# Changing an antibody's contacts with AAEL004915-PA

A binder for this site on AAEL004915-PA, a protein from Aedini mosquitoes, faces strands and loops that mix hydrophobic, polar and charged side chains. Covering nonpolar surface is generally favorable, but polar groups stripped of water need replacement partners.

Target sequence: MSLNVRLVGLVVVMLFGIQHNRVAAYQDAFTTTELSYSFGRRADADVLCFEKQLVKGTTLPATISQTQATNIRYITLVADKYYKDGFRATVTPALPVMATNVRVDGKPVLPYSILIQFWCAP

Starting antibody Fv: VH: EVQLVQSGAEVKKPGASVKVSCKASGYNFTKYWMHWVRQAPGQGLEWIGGIDPKKGIIFYRRKFQGRVTMTADTSTSTVYMELSSLRSEDTAVYYCARVIKGRSYSHYWGQGTLVTVSS VL: DVQVTQSPSSLSASVGDRVTITCRSSESLDDDYDYDAFSWYLHKPGKAPQLLIYEVSNRASGVPDRFSGSGSGTDFTLTISSLQPEDFATYYCQQYLLFTYTFGQGTKVEIK

In silico complex, binder last:
């Protein structure tokens, strides 16, 4: 497992106040093993209104922006396989909303595919 | 002693809906995905979709999108599959199956539920 | 869509025979992590499917040594080294790829 070596290498480039903040952010990214996310609350009547795959090899970070005719109530992200390094996802603004951005962070070159689904009020 | 116990056989008319249950026991329900697979008479196995009961993440095979709904009840360790707008070709034995971490294969299966759709 | 073509569709064999069943996928499994994605199942009338082989070549718990799996790329094989009376069944291969589970059409093994 070589993740620690890469994180340490990145930290060495960071000094002083700004680089101190980068050390904290670097450590947070270093610790994630999560391979799936859900945001919001799905109702049985919600419909799949958007779907996108981030394919293996995609450069991260990636941002997926959507505007829908009804509220987006539920967003899921899931890797297609188990892998030792996870990804991070954030949704801004928080659900439910009619327009939001999903940001995906992780390894610079995605080592697996991620399926992203948005579920909207009917 | 993992067990998946499904609800009983159903007879439905075309255009109706059916909801099949699968009650899990003998393991931590929220640690594994559950899949649904069917076999029509004289046909092979066909994957319908799956659900992660912990996070409610759902995958449907494209051909069933819009007709299938999967839900999970963690308080009763039960997953449900509802198939609507039934057609005669939906006549099949429906199986739930627990999926190993990594979602690559199904290692424990329910006993199957026969759904018959006849006009 | 990923397609998995299984052959033969049926075969007849005697107890003690070596039986070979093949599956070909329309998409390669030779990505570094894709070796986990191919399995074999046994299915008898009135019973649930039974996992035989997972991750190409690993026998599931309680599966006899006469069952073995192999393959890479698009071509995968299940071998029964010495067919027994209880091996009369339909066999399915299954691939997981691109968020989709795909079964082969099945091979019915009949005892002469």
């Amino acid at each position: 497992m070589s993740l620690n070596v890469r994180l340490v290498g990145l930290v060495v480039v960071m000094l002083f106040g700004i680089q101190h903040n980068r050390v904290a952010a670097y450590q947070d990214a270093f610790t994630t093993t999560e391979l799936s996310y859900s945001f919001g609350r799905r109702a049985d009547a919600d419909v799949l209104c958007f779907e996108k795959q981030l394919v293996k090899g995609t450069t991260l970070p990636a941002t997926i922006s959507q505007t829908q005719a009804t509220n987006i109530r539920y967003i899921t992200l899931v890797a297609d396989k188990y892998y030792k390094d996870g990804f991070r996802a954030t949704v801004t603004p928080a659900l439910p909303v009619m327009a939001t951005n999903v940001r995906v962070d992780g390894k610079p070159v995605l080592p697996y595919s991620i399926l992203i689904q948005f579920w909207c009020a009917p | 002693e993992v067990q998946l116990v499904q609800s009983g056989a159903e007879v439905k008319k075309p255009g109706a809906s059916v909801k099949v249950s699968c009650k899990a026991s003998g393991y931590n329900f929220t640690k594994y995905w559950m899949h649904w697979v069917r076999q029509a008479p004289g046909q092979g196995l066909e994957w319908i979709g799956g659900i992660d009961p912990k996070k409610g993440i759902i995958f449907y095979r494209r051909k069933f999108q819009g007709r299938v709904t999967m839900t999970a009840d963690t308080s009763t360790s039960t997953v449900y599959m509802e198939l609507s707008s039934l057609r005669s070709e939906d006549t099949a034995v429906y199986y739930c199956a627990r999926v190993i971490k990594g979602r690559s294969y199904s290692h424990y299966w329910g006993q199957g539920t026969l759904v018959t759709v006849s006009s | 869509d990923v397609q998995v073509t299984q052959s033969p569709s049926s075969l007849s064999a005697s107890v003690g025979d070596r039986v070979t069943i093949t599956c070909r996928s329309s998409e390669s499994l030779d990505d570094d992590y894709d070796y986990d994605a191919f399995s074999w199942y046994l299915h008898k009338p009135g019973k649930a499917p039974q996992l035989l082989i997972y991750e190409v070549s690993n026998r599931a718990s309680g599966v006899p040594d006469r069952f073995s799996g192999s393959g890479s790329g698009t071509d995968f094989t299940l071998t029964i080294s010495s067919l027994q009376p209880e091996d009369f069944a339909t066999y399915y291969c299954q691939q997981y790829l691109l968020f989709t589970y795909t079964f082969g059409q099945g091979t019915k093994v009949e005892i002469k």

All structures and outcomes here are computed by a model, and no binding is measured. Numbering is sequential along each chain. Each mutant is built on, and compared with, the best design so far, called the incumbent.

## Heavy-chain p.Gly56Lys

Lysine at this CDR-H2 position is expected to hurt. The glycine only grazes target Tyr74, and the mutant cannot be placed reliably, so contacts offer no explanation. The starting design stays.

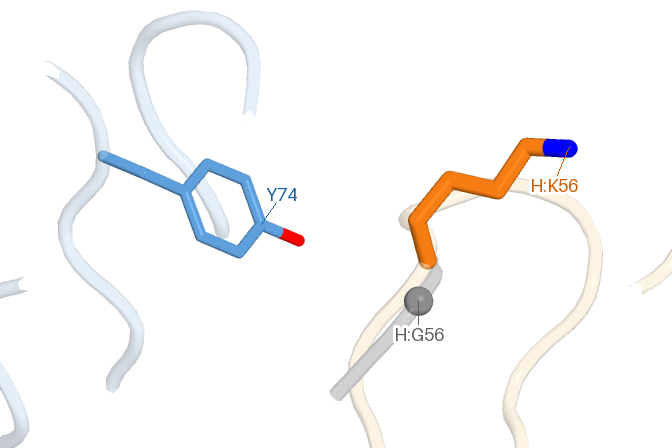
Heavy-chain p.Gly56Lys beside target Tyr74, with the old residue gray, the new one orange and the target blue. In every panel, a dashed line is a polar contact in that particular model; the description keeps to bonds found in a majority of the models.

## Light-chain p.Tyr96Gln

Glutamine is predicted to be tolerated, leaving the incumbent in place. The CDR-L3 tyrosine lies against target Asp80 and hydrogen-bonds to its backbone. Glutamine keeps only the bond, suggesting that the ring's packing adds little.

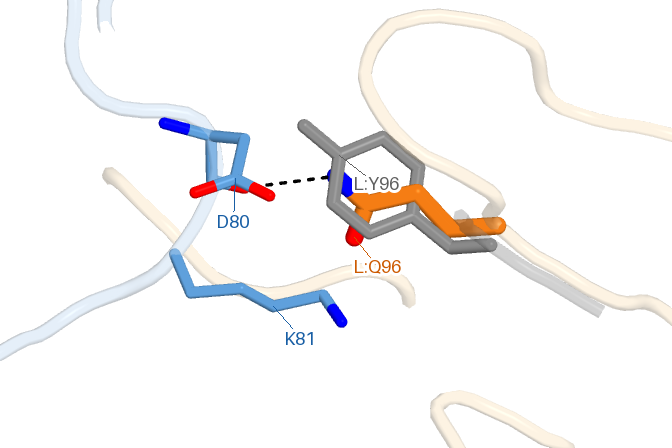
Light-chain p.Tyr96Gln with target Asp80 and Lys81.

## Heavy-chain p.Gly56Asp / light-chain p.Tyr96His

Predicted affinity increases with this pair, which becomes the incumbent. Aspartate forms a salt bridge with target Arg42 and a backbone hydrogen bond to target Tyr74. Histidine, like glutamine, retains just the bond to target Asp80.

Nearby, heavy-chain Ile57 gains packing against target Ser36 and Tyr37, and heavy-chain Ile58 against target Trp119. Heavy-chain Lys55 and Phe59 lose contact with target Tyr74 and Val78, respectively. The new charge pair plausibly drives the gain, although neither change is tested alone.

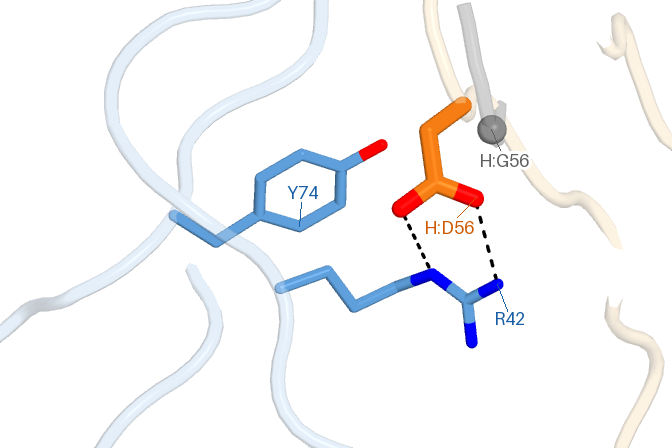
Heavy-chain p.Gly56Asp with target Arg42 and Tyr74.

## Heavy-chain p.Lys55Gly

Glycine brings a large predicted loss. The CDR-H2 lysine forms a salt bridge with target Glu34 and hydrogen bonds with target Ser36 and Ser38. Glycine offers only a backbone bond to target Tyr74, apparently a poor exchange for that network.

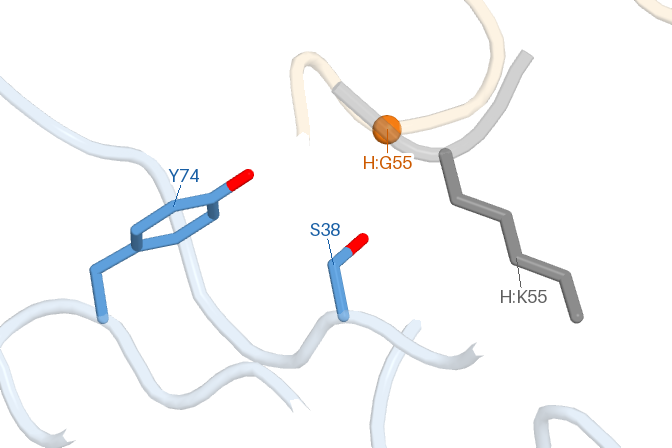
Heavy-chain p.Lys55Gly near target Ser38 and Tyr74, with the old binder overlaid on the new pose.

## Heavy-chain p.Asp56Gln / p.Ile58Tyr

Together these changes are predicted to be severely damaging. Neutral glutamine keeps the backbone bond to target Tyr74 but loses the salt bridge with target Arg42. Tyrosine still rests against that arginine, yet lacks isoleucine's contact with target Trp119. Heavy-chain Met70 also loses its backbone bond to the arginine. Either change could be responsible.

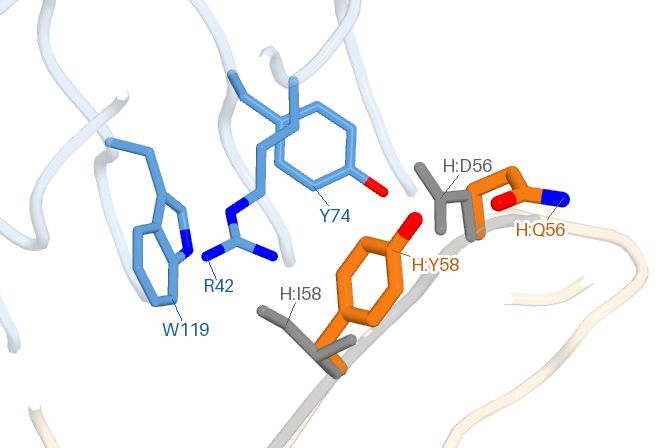
Heavy-chain p.Asp56Gln / p.Ile58Tyr with target Arg42, Tyr74 and Trp119.

## Heavy-chain p.Trp33Val / p.Ile57Leu

Predicted affinity is lower for this mutant. The CDR-H1 tryptophan brushes target Val78, whereas valine makes no lasting contact. Leucine preserves packing along target Ser36, Tyr37 and Ser38 but trades Thr76 for Val78. The altered branching may fit less well, or the missing ring may matter.

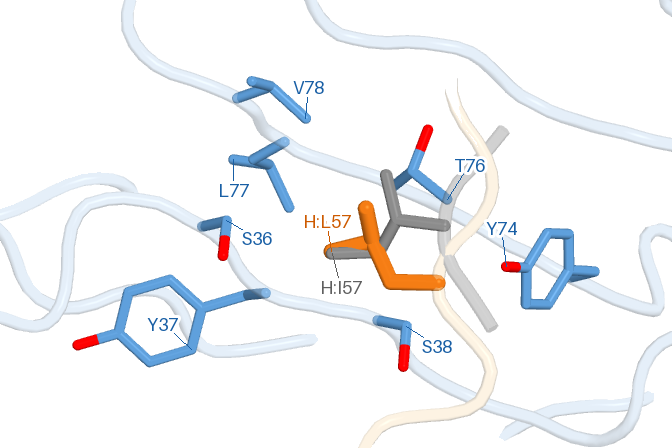
Heavy-chain p.Ile57Leu among target Ser36, Tyr37, Ser38, Thr76 and Val78.

## Heavy-chain p.Asp56Glu

Lengthening aspartate to glutamate is expected to hurt. The salt bridge with target Arg42 survives, but the backbone bond to target Tyr74 passes to heavy-chain Lys55. Charge alone seems insufficient: an extra methylene may prevent one residue from satisfying both partners.

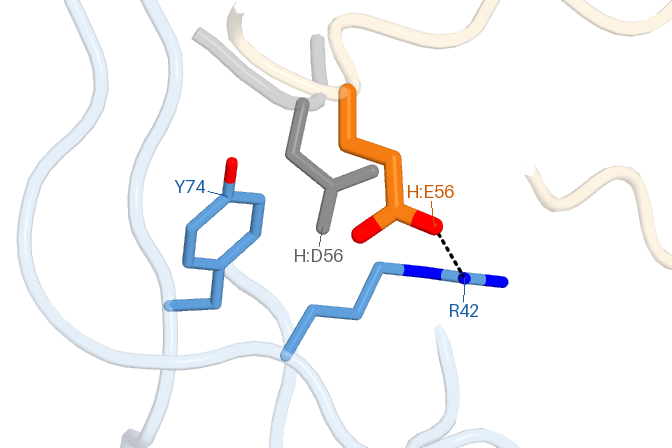
Heavy-chain p.Asp56Glu with target Arg42 and Tyr74.

## Light-chain p.Asp34Lys

With this charge reversal in CDR-L1, predicted affinity decreases. Aspartate packs and forms a salt bridge with target Lys81, while lysine finds no stable partner, probably because like charges repel. Some packing elsewhere also disappears.

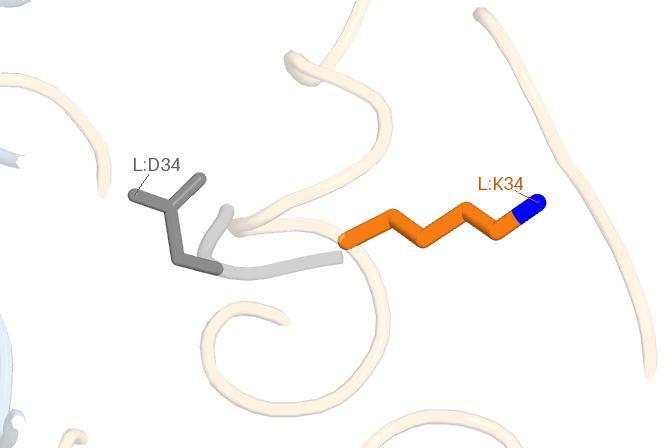
Light-chain p.Asp34Lys, with the old binder overlaid on the new pose and no target residue close enough to draw.

## Heavy-chain p.Lys55Ser

Predicted affinity is far lower with serine. It makes backbone hydrogen bonds with target Ser38 and Tyr74, but lysine's links to target Glu34 and Ser36 vanish. A small polar group appears to lack the necessary reach and charge.

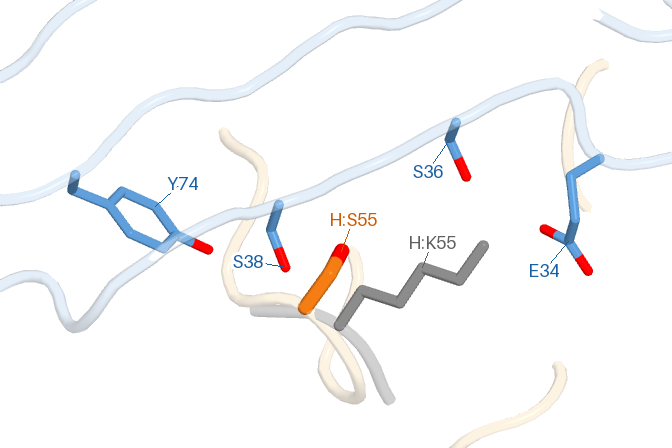
Heavy-chain p.Lys55Ser with target Glu34, Ser36, Ser38 and Tyr74.

## Heavy-chain p.Lys55Trp

Tryptophan is expected to hurt greatly. It hydrogen-bonds to target Ser36 and lies along that strand, but the pose shifts and heavy-chain Ile57 and Ile58 lose some packing. All three replacements of this lysine forfeit the salt bridge with target Glu34, suggesting that added bulk cannot substitute for the charge pair.

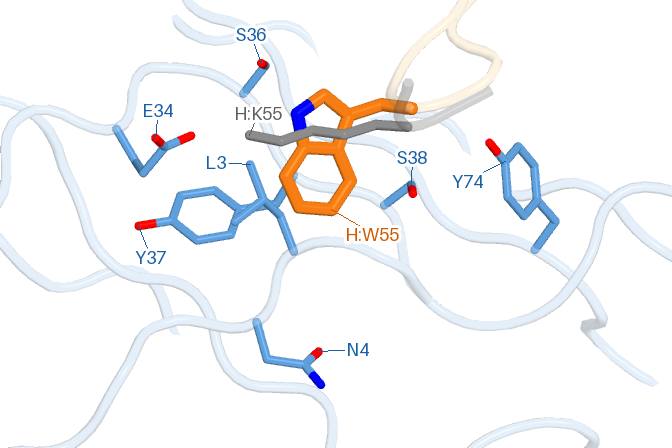
Heavy-chain p.Lys55Trp with target Glu34, Ser36, Tyr37, Ser38 and Tyr74.

## Heavy-chain p.Gly102Met

Methionine in CDR-H3 is predicted to be advantageous, and this mutant becomes the incumbent. Glycine scarcely reaches target Lys81 and Tyr82, whereas methionine nestles against target Leu35, Val78, Ala79 and Tyr82. Its flexible, nonpolar side chain probably buries a hydrophobic patch that glycine leaves unfilled.

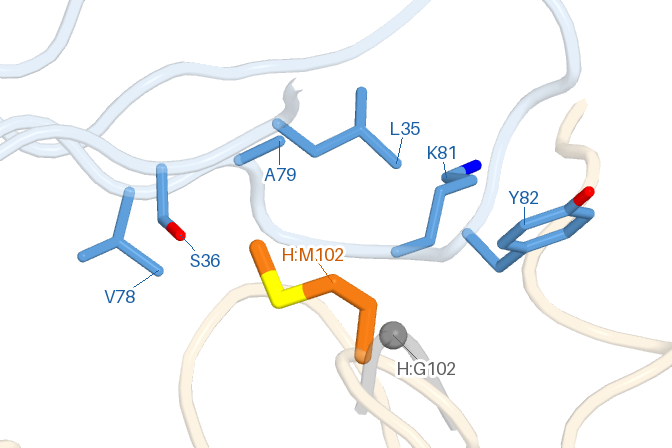
Heavy-chain p.Gly102Met with target Leu35, Val78, Ala79 and Tyr82.

## Light-chain p.Asp34Arg

Arginine produces a predicted loss. It gives up aspartate's salt bridge with target Lys81 and holds no contact of its own. Light-chain Asp32 gains a bridge to target Lys56, while heavy-chain Arg62 loses one to target Glu51. As with lysine, positive charge seems unsuitable here.

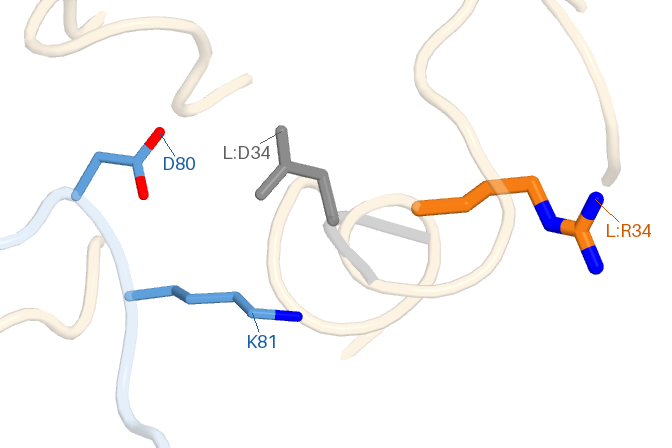
Light-chain p.Asp34Arg with target Asp80 and Lys81.

## Heavy-chain p.Ile57His / light-chain p.Phe99Asn

Predicted affinity decreases sharply with this pair. In the incumbent, the isoleucine covers target Ser36 through Ser38 and Thr76, and the CDR-L3 phenylalanine covers target Gln53, Asp80, Ser113, Ile114 and Leu115. More polar replacements may disrupt both patches, but the mutant's pose is too uncertain to tell.

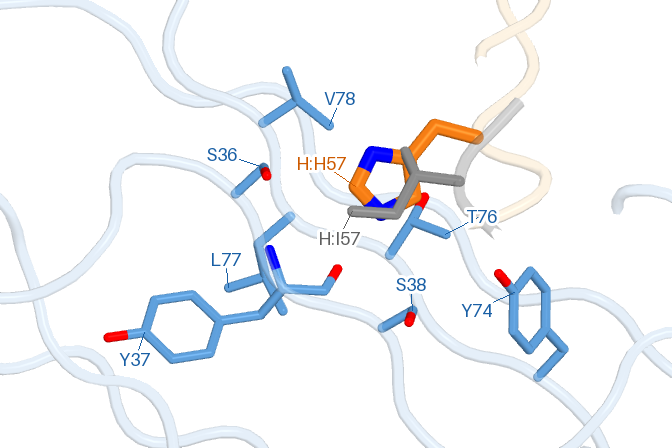
Heavy-chain p.Ile57His with target Ser36, Tyr37, Ser38 and Thr76.

## Heavy-chain p.Trp33Ile / light-chain p.Leu98Tyr

This combination is predicted to be strongly damaging. The tryptophan, which now rests against target Ser36, gives way to an isoleucine without steady contact. Leucine skims target Gln53 and Asp80, and tyrosine only the former. Heavy-chain Ile57 also trades target Tyr37 and Ser38 for Val78. The tryptophan might support neighboring CDR-H2, but these contacts do not fully explain so large an effect.

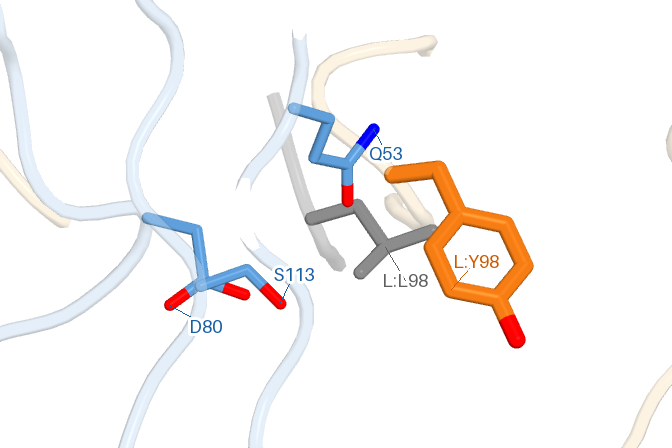
Light-chain p.Leu98Tyr with target Gln53, Asp80 and Ser113.

## Light-chain p.Tyr33Arg

Arginine leaves predicted affinity essentially unchanged, and the incumbent stays. Tyrosine leans on target Lys81, whereas arginine has no persistent contact, so this packing looks dispensable.

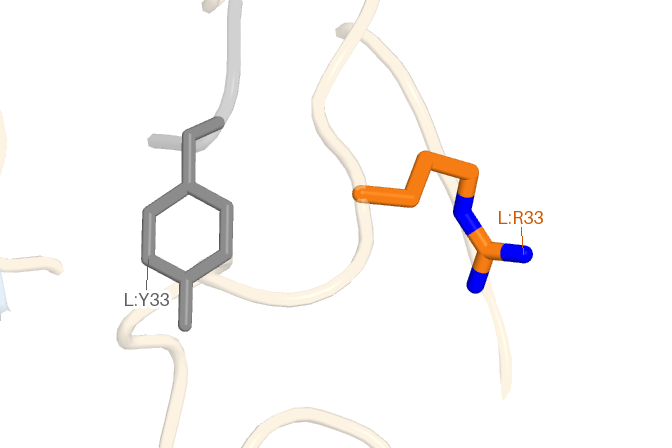
Light-chain p.Tyr33Arg, with the old binder overlaid on the new pose and no target residue near enough to show.

## Heavy-chain p.Arg103Phe / light-chain p.Phe99Thr

A large predicted loss follows these changes. The heavy-chain arginine packs against target Tyr82, while its replacement only grazes target Val78 and Asp80. Heavy-chain Met102 loses that tyrosine too. Threonine reduces the broad footprint of light-chain Phe99 to a faint touch on target Gln53. Lost packing at either position could contribute.

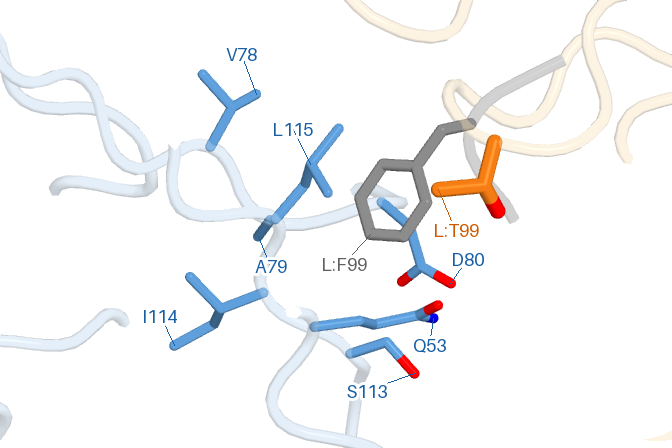
Light-chain p.Phe99Thr with target Gln53, Asp80, Ser113, Ile114 and Leu115.

## What the predictions favor

The best design carries heavy-chain p.Gly56Asp / p.Gly102Met and light-chain p.Tyr96His. Its predicted affinity is far higher than the starting design's, and its interface is modelled with moderate confidence.

Its sequence: VH: EVQLVQSGAEVKKPGASVKVSCKASGYNFTKYWMHWVRQAPGQGLEWIGGIDPKKDIIFYRRKFQGRVTMTADTSTSTVYMELSSLRSEDTAVYYCARVIKMRSYSHYWGQGTLVTVSS VL: DVQVTQSPSSLSASVGDRVTITCRSSESLDDDYDYDAFSWYLHKPGKAPQLLIYEVSNRASGVPDRFSGSGSGTDFTLTISSLQPEDFATYYCQQHLLFTYTFGQGTKVEIK

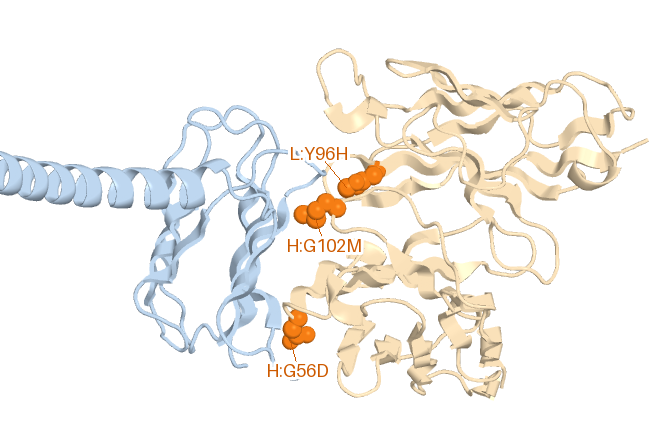
The whole complex, with the target pale blue, the binder pale orange and the changed side chains as orange spheres.

The predictions favor complementary charges: heavy-chain Lys55 for target Glu34, heavy-chain Asp56 for target Arg42, and light-chain Asp34 for target Lys81. They also favor nonpolar heavy-chain Met102 against the patch around target Leu35 and Val78. Hydrophobic heavy-chain Trp33, Ile57 and Ile58 and light-chain Phe99 appear worth keeping, although that evidence comes only from paired changes. Light-chain positions 33 and 96 look more permissive, with every residue tried at 96 retaining a hydrogen bond to target Asp80.

The predictions argue against replacing heavy-chain Lys55, lengthening heavy-chain Asp56, or putting positive charge at heavy-chain 56 or light-chain 34. More tentatively, they disfavor small polar residues in place of light-chain Phe99.